The binder covers a face of the target built from neighbouring strands and the loops beside them, where greasy and aromatic side chains sit among polar and positively charged ones. The target is large ribosomal subunit protein uL24, a component of the ribosome's large subunit; the chain used here may be one domain of it. Every structure and every effect on binding described below was computed with a structure prediction model, and none was measured.

Target sequence: MKIKIGDHVRVTTGKNKGKDGKVQQVFPPSQRLIVEGVNKTIKHLRKQRGGQRGQKIEYFAPIHLSNVRLISPKSGVEGRVGFKKIHTEGLVKKVRQICKKGTREDIE

Starting binder sequence: QDFFYVPIRKRSDDSEVAYLIVVDDDGEAVYIVRVDLKTGEPEILEGAGLELISSSDNTYVFKDADGNTFVFRVVEQ

Predicted starting complex, target first:
């Protein structure tokens, strides 16, 4: 998945537009991710048998990766994720880049 | 299968717990399981028809009434 755990991202659309945070979890099959501080949701748990009070759980609900841009840890530049292939000692590696307006910045 | 692991550590008594949460397309929690981190014992708090299929090596597998399977791996972080 082109976005990884630990990446810094900014939300580009929806009710969380403009918020940024670190990626805490990724879900490749659905192309969703959890971003700290983004899409905060509260679930109230019902009172349990045995007389406990009801509880609330706060969590960051997943958002679709198409709604975020990657933020460079080096420069702070925001853009889409690109890749380049590196050929070293008979191996092919893909490294990520941030792509903006015809420029590319390596982030790995 | 999609699954969410949300390690919400909450002390309800003198124990630490984790919450395993499955959400729908709108981000609403539809299944919530509380795991006691000392014993590994899961308790289903939300989710009619959700059943524990297996628990081993901090991995929990549940199945709902529609036959969907949910796999959670609880890690210490």
């Amino acid at each position: 998945m082109k976005i990884k755990i630990g990446d810094h991202v900014r939300v580009t659309t929806g009710k969380n537009k403009g918020k940024d945070g670190k990626v805490q979890q990724v879900f490749p099959p659905s192309q969703r991710l959890i971003v700290e501080g983004v899409n905060k949701t509260i679930k109230h748990l019902r009172k349990q048998r045995g007389g406990q009070r009801g509880q609330k759980i706060e969590y960051f609900a997943p958002i679709h990766l198409s709604n975020v841009r990657l933020i460079s840890p080096k420069s702070g530049v925001e853009g889409r994720v690109g890749f380049k292939k590196i050929h070293t000692e008979g191996l092919v590696k893909k490294v990520r880049q941030i792509c903006k307006k015809g420029t590319r910045e390596d982030i790995e | 299968q999609d699954f969410f692991y949300v390690p919400i550590r909450k002390r309800s008594d003198d124990s630490e717990v984790a919450y395993l949460i499955v959400v729908d397309d709108d981000g609403e929690a539809v299944y919530i399981v509380r795991v006691d981190l000392k014993t590994g014992e899961p308790e289903i708090l939300e989710g009619a028809g959700l059943e524990l299929i297996s628990s081993s090596d901090n991995t929990y597998v549940f199945k709902d009434a529609d036959g969907n399977t949910f796999v959670f791996r609880v890690v210490e972080q």

On the target, the hydrophobic part of this face included F27, L45, I57, Y59 and P62. Around them lay the polar residues Q25, S30, Q48 and Q55, and the positively charged K43. The starting binder, a 77-residue minibinder, met this face mostly with its strands. F4 on strand 1 and V23 on strand 2 rested against target P62, I21 on strand 2 lay against target Y59, and I32 on strand 3 touched target K43 and I57. In a binder loop, the backbones of G27 and A29 hydrogen-bonded to target Y59. Mutations were then tried in turn, each on the current lead, which at the outset was this starting design.

Let's talk about E43->K. Binder E43 sat on strand 4, where its negatively charged side chain made only slight contact with target Q48. The mutation was predicted to leave binding to the target about the same, so the lead did not change. K43 of the binder kept no steady contact with the target. The old side chain had been doing little there, which probably explains why reversing its charge mattered so little.

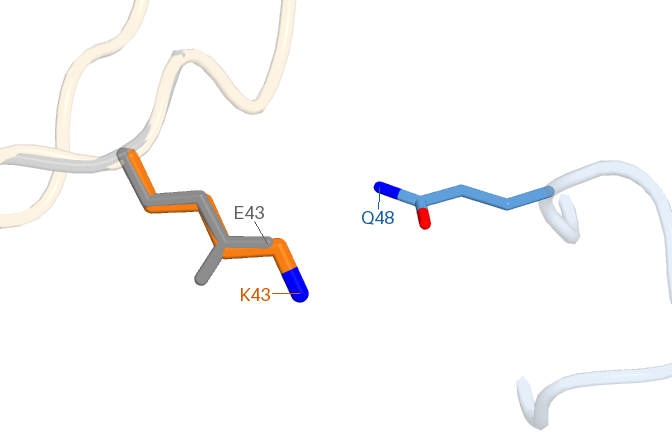
Close-up of E43->K with the old binder laid onto the new pose, the old side chain in gray, the new one in orange and target Q48 in blue. Here and below, any dashes link polar atoms that lie close in one sampled model; the discussion ignores those that don't recur across predictions.

The next candidate was Y5->R, on binder strand 1. Y5 lay at the margin of the contact, brushing target Q25 and F27. The Y5->R mutation spared predicted affinity for the target, and the starting design remained the current lead. R5 held no lasting contact with the target. As the tyrosine had contributed only light touches, there was probably little to lose by replacing an aromatic ring with a charged chain.

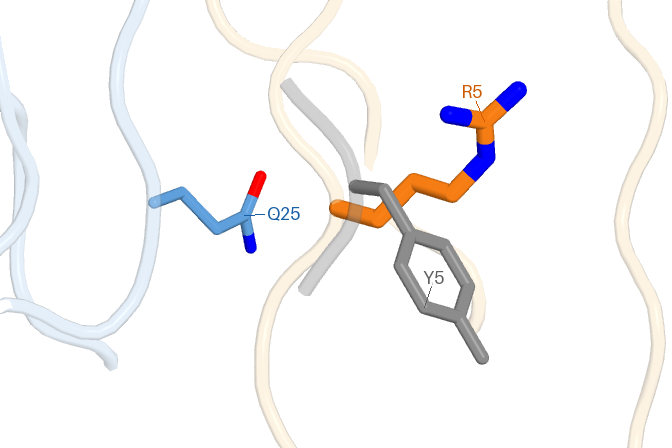
Close-up of Y5->R beside target Q25.

One position earlier on the same strand, the candidate was F4->T. The phenylalanine's aromatic ring rested against target P62. With F4->T, this binder was predicted to grip the target about the same, and the lead stayed as it was. The smaller T4 still touched P62, while neighbouring binder Y5 moved into fuller contact with target F27. That new contact may have made up for the lost ring.

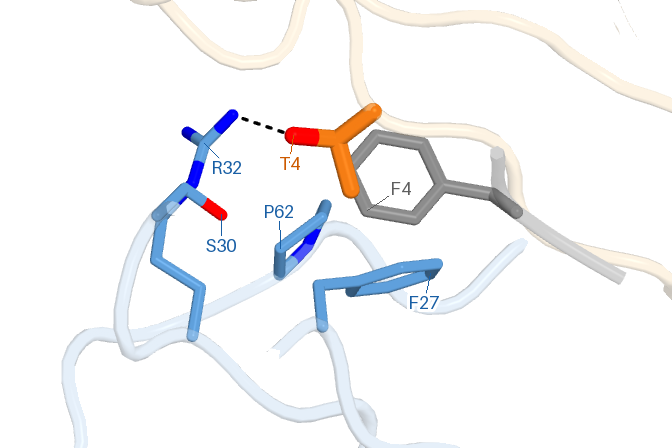
Close-up of F4->T with the old binder laid onto the new pose, showing target F27, S30, R32 and P62.

Candidate Y19->I changed a residue on binder strand 2. Y19 hydrogen-bonded to target Q55 and lay against target I57, so it offered both polar and hydrophobic contact. The verdict on Y19->I was unchanged predicted binding, and the mutation was not carried forward. I19 gave up the hydrogen bond and kept only a light touch on I57, while binder P7 gained contact with target Q25. Isoleucine is still hydrophobic, which probably suited I57 well enough to offset some of the loss.

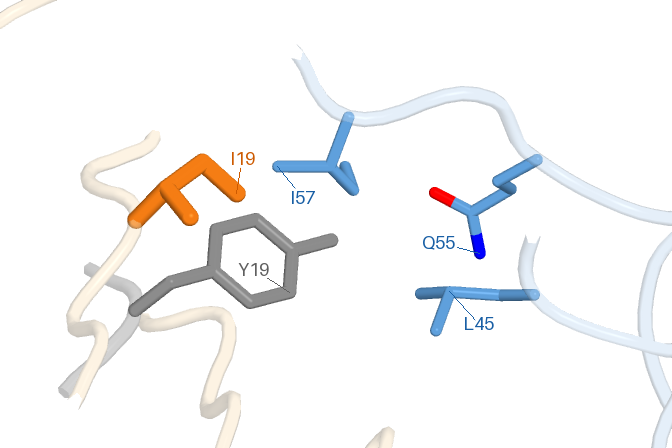
Close-up of Y19->I near target L45, Q55 and I57.

Let's talk about A29->T, in the loop between binder strands 2 and 3. A29 hydrogen-bonded to target Y59 through its backbone, and its small side chain lay against the same tyrosine. The mutation was predicted to hurt binding to the target, so alanine stayed in the lead. The model gave no placement of this variant reliable enough for its contacts to be read. Threonine is larger than alanine, and the extra bulk may have crowded this close approach to Y59.

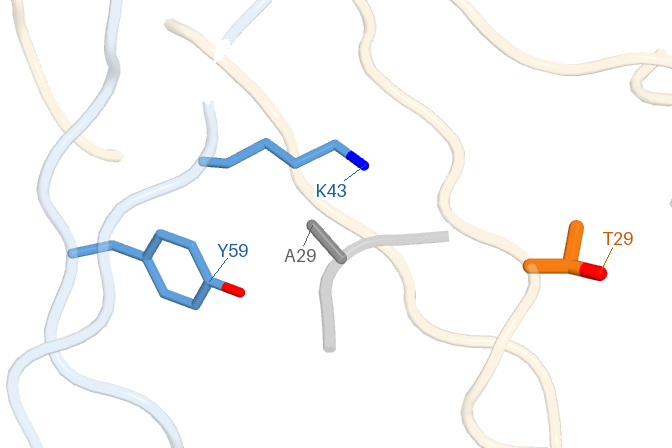
Close-up of A29->T, the variant laid onto the earlier design's pose, with target K43 and Y59.

The next candidate paired Y19->W with I21->Q, both on binder strand 2. Y19 hydrogen-bonded to target Q55 and touched I57, while I21 made hydrophobic contact with Y59. The Y19->W, I21->Q pair compromised predicted affinity for the target, and neither mutation was kept. With no dependable pose, the new contacts were unknown. A polar glutamine may have been a poor replacement for isoleucine against Y59, but the pair alone could not show which mutation did the harm.

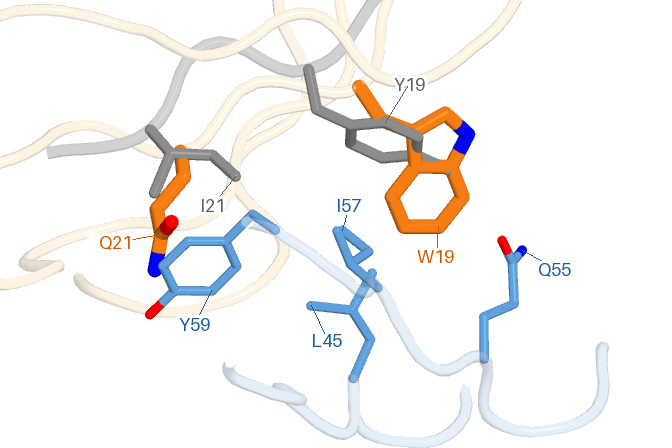
Close-up of Y19->W and I21->Q, the variant laid onto the earlier design's pose, with target L45, Q55, I57 and Y59.

Another paired candidate joined F3->Q, in the loop before binder strand 1, with E46->K on strand 4. F3 grazed target F27, and E46 came lightly against target K43. With F3->Q and E46->K, this binder was predicted to grip the target worse, and the lead was again unchanged. The prediction was too uncertain to show what either new residue touched. Putting a lysine near target K43 brings two positive charges together, a plausible cost, but the loss of the aromatic F3 could have contributed as well.

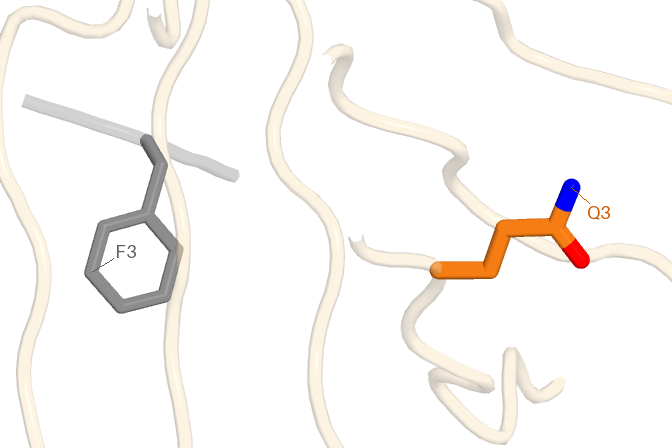
Close-up of F3->Q, the variant laid onto the earlier design's pose, with no target residue near enough to be drawn.

Candidate F4->R returned to binder strand 1, where F4 rested against target P62. The verdict on F4->R was unchanged predicted binding, and phenylalanine stayed in the lead. The binder shifted on the target, and R4 made light contact with target Q25, F27 and I34 in place of P62. The long arginine side chain probably found enough alternative contacts in the shifted pose to balance the loss of the ring.

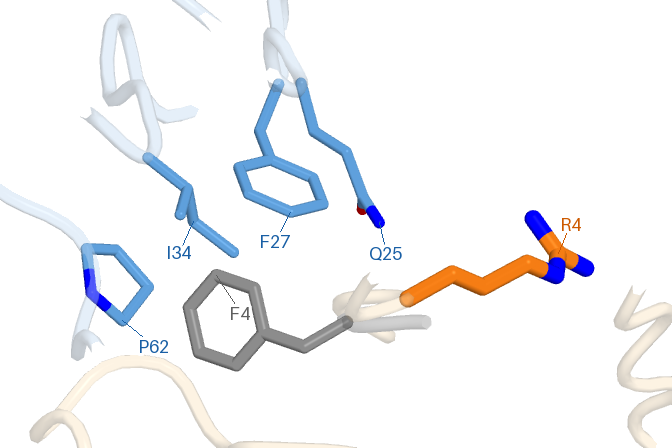
Close-up of F4->R near target Q25, F27, I34 and P62.

Let's talk about I21->W, a single mutation at the center of binder strand 2. I21 made hydrophobic contact with target Y59. The mutation was predicted to hurt binding to the target, and isoleucine was retained. No trustworthy contacts could be assigned to W21. Tryptophan is hydrophobic too, so greasiness alone did not satisfy this position; its much larger size was probably the difficulty.

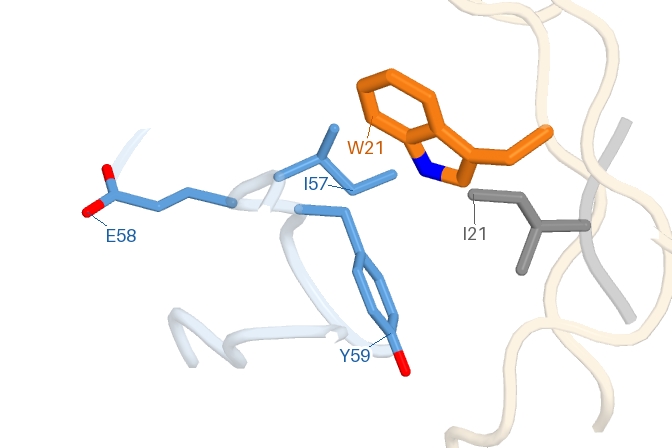
Close-up of I21->W beside target I57, E58 and Y59.

The next candidate was L45->Y on binder strand 4. The binder's L45 lay against the target's own L45, one hydrophobic side chain meeting another. The L45->Y mutation spared predicted affinity for the target, and the lead kept its leucine. Y45 of the binder touched target L45 and also reached Q48. Elsewhere, binder Y19 and I32 gained contact with target L45, and I21 with target I57, but A29 lost its side-chain contact with Y59. That loss may have offset the gains.

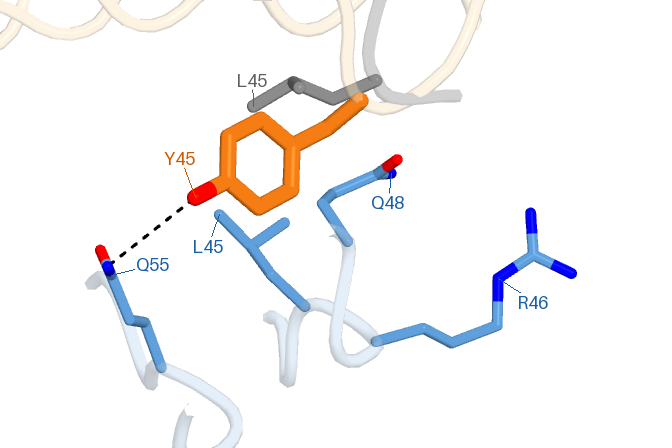
Close-up of L45->Y near target L45, R46, Q48 and Q55.

Candidate A29->G tested the same loop position in the smaller direction. A29 still had its backbone hydrogen bond to target Y59 and its side-chain contact with that residue. With A29->G, this binder was predicted to grip the target worse, so the alanine stayed. The model offered no reliable view of the altered interface. Glycine removes the small side chain and makes a loop more flexible, either of which could have weakened the contact. Together with A29->T, this suggested a narrow tolerance for size.

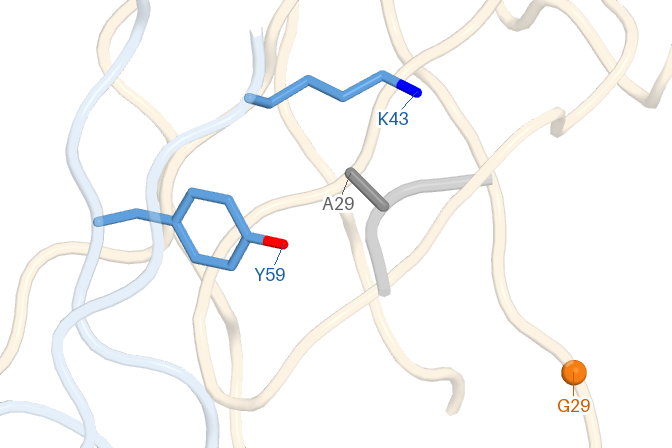
Close-up of A29->G, the variant laid onto the earlier design's pose, with target K43 and Y59.

Candidate I21->R put a long, positively charged side chain on binder strand 2, where I21 had touched target Y59. The verdict on I21->R was reduced predicted binding, and the mutation was dropped. The pose was again too doubtful for contacts to be listed. Arginine's charge was probably costly in a place where isoleucine had met the target through hydrophobic contact.

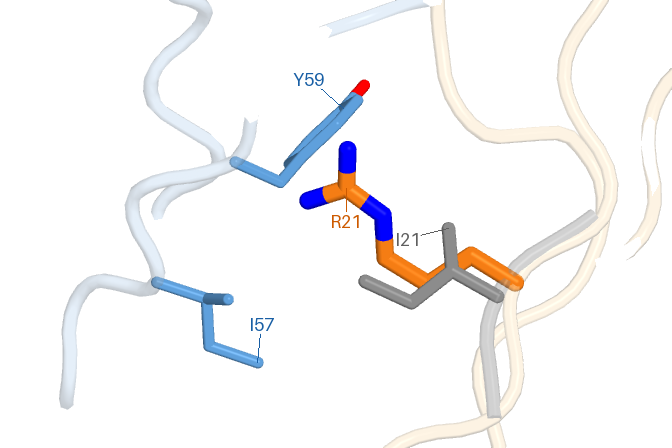
Close-up of I21->R, the variant laid onto the earlier design's pose, with target I57 and Y59.

Let's talk about Y5->P, back on binder strand 1. Y5 made light contact with target Q25 and F27. The mutation was predicted to help binding to the target, and the design carrying P5 became the current lead. P5 touched the same two residues just as lightly, while binder I8 gained contact with target Y59. The direct contacts at position 5 did not explain the gain. Proline stiffens a backbone, which may have helped strand 1 to settle.

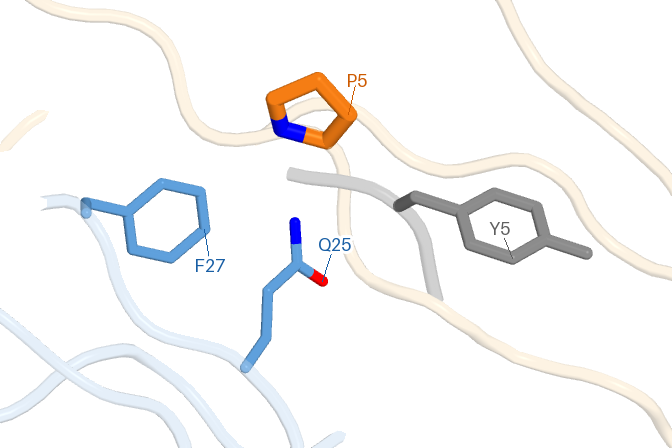
Close-up of Y5->P near target Q25 and F27.

The next candidate, F4->L, was built on the lead with P5. In that lead, F4 reached target F27, S30, R32 and P62, a broader contact than in the starting design. The F4->L mutation compromised predicted affinity for the target, so phenylalanine was kept. L4 touched only P62, and a salt bridge between binder E46 and target K43 disappeared. Leucine is hydrophobic but smaller and not aromatic, so it probably could not cover the area that the ring had come to occupy.

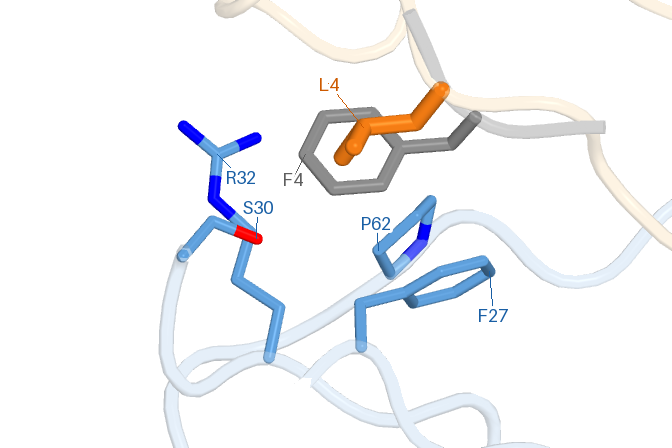
Close-up of F4->L near target F27, S30, R32 and P62.

Another candidate combined P7->V on binder strand 1 with I32->V on strand 3. P7 lightly touched target Q25 and I34, while I32 lay against target K43. With P7->V and I32->V, this binder was predicted to grip the target better, and both mutations entered the current lead. V7 formed a backbone hydrogen bond to Q25, V32 moved its contact to target L45, and binder A29 gained a backbone hydrogen bond to K43. Valine generally suits a strand better than proline does, which may have helped at position 7, but the two mutations' shares could not be separated.

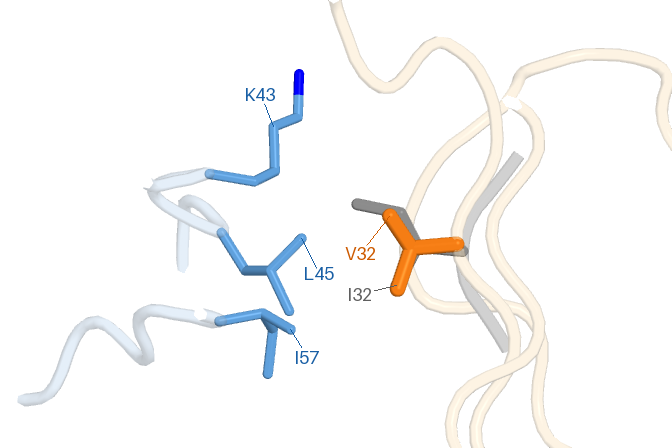
Close-up of I32->V near target K43, L45 and I57.

Candidate I8->L exchanged one hydrophobic side chain for another of equal size but different shape. I8, on binder strand 1, lay against target Y59. The verdict on I8->L was improved predicted binding, and L8 joined the lead. L8 kept the contact with Y59, while binder V6 gained contact with target I34 and I21 with target I57. The salt bridge between E46 and target K43 was lost. The added hydrophobic contacts probably outweighed it.

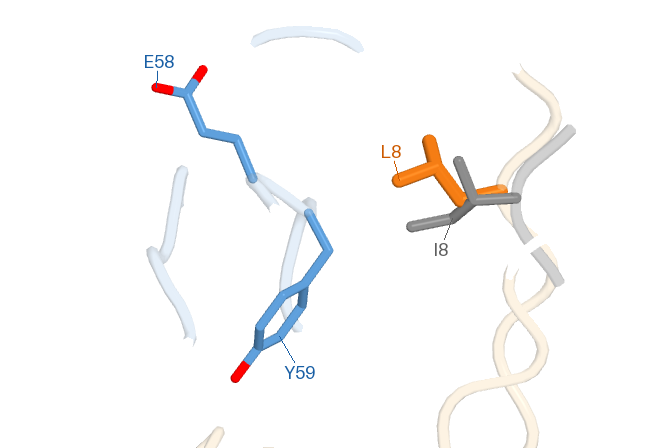
Close-up of I8->L beside target E58 and Y59.

That last lead was the best design overall. It carried Y5->P, P7->V, I8->L and I32->V, and was predicted to bind far better than the starting design.

Final binder sequence: QDFFPVVLRKRSDDSEVAYLIVVDDDGEAVYVVRVDLKTGEPEILEGAGLELISSSDNTYVFKDADGNTFVFRVVEQ

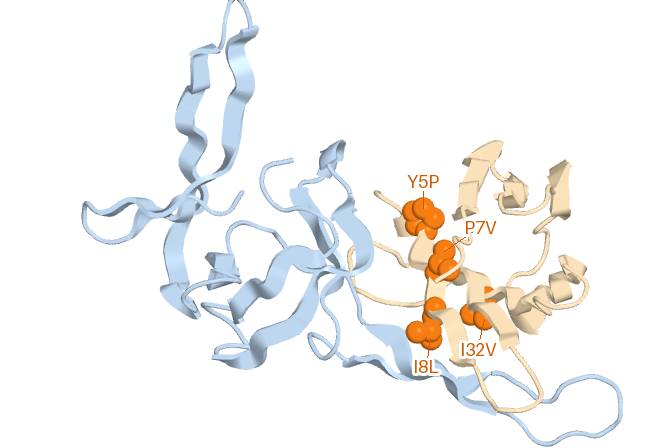
The whole final complex, with the target in pale blue, the binder in pale orange and the side chains that differ from the start as orange spheres.

For this target, the predictions favored a binder whose first strand lies close along Q25, F27, I34 and Y59. In the final model, the backbones of P5 and V7 both hydrogen-bonded to target Q25, V6 met I34, and L8 met Y59. Proline was favored at position 5, where arginine made no clear difference. Leucine was favored over isoleucine at position 8. Valine at positions 7 and 32 was favored only as a pair.

At position 4, the predictions came to favor a large aromatic side chain that could span target F27, S30, R32 and P62. Threonine and arginine were tolerated in the starting design, but leucine was costly once P5 was in place, so the value of the phenylalanine seemed to depend on its surroundings.

The strictest demands were at binder positions 21 and 29. Position 21 favored isoleucine against target I57 and Y59; tryptophan and arginine each weakened predicted binding, and glutamine did so alongside Y19->W. Position 29 favored alanine, small enough to sit beside K43 and Y59, with both threonine and glycine predicted to be worse.

Other positions were more forgiving. Isoleucine at 19, lysine at 43 and tyrosine at 45 changed little. Near target K43, a negative charge at binder position 46 is a sensible choice, though the salt bridge was not essential to the final gain, and the harm seen with lysine there came together with F3->Q. Overall, the predictions advise against polar, charged or oversized side chains at position 21, and against any change in size at position 29.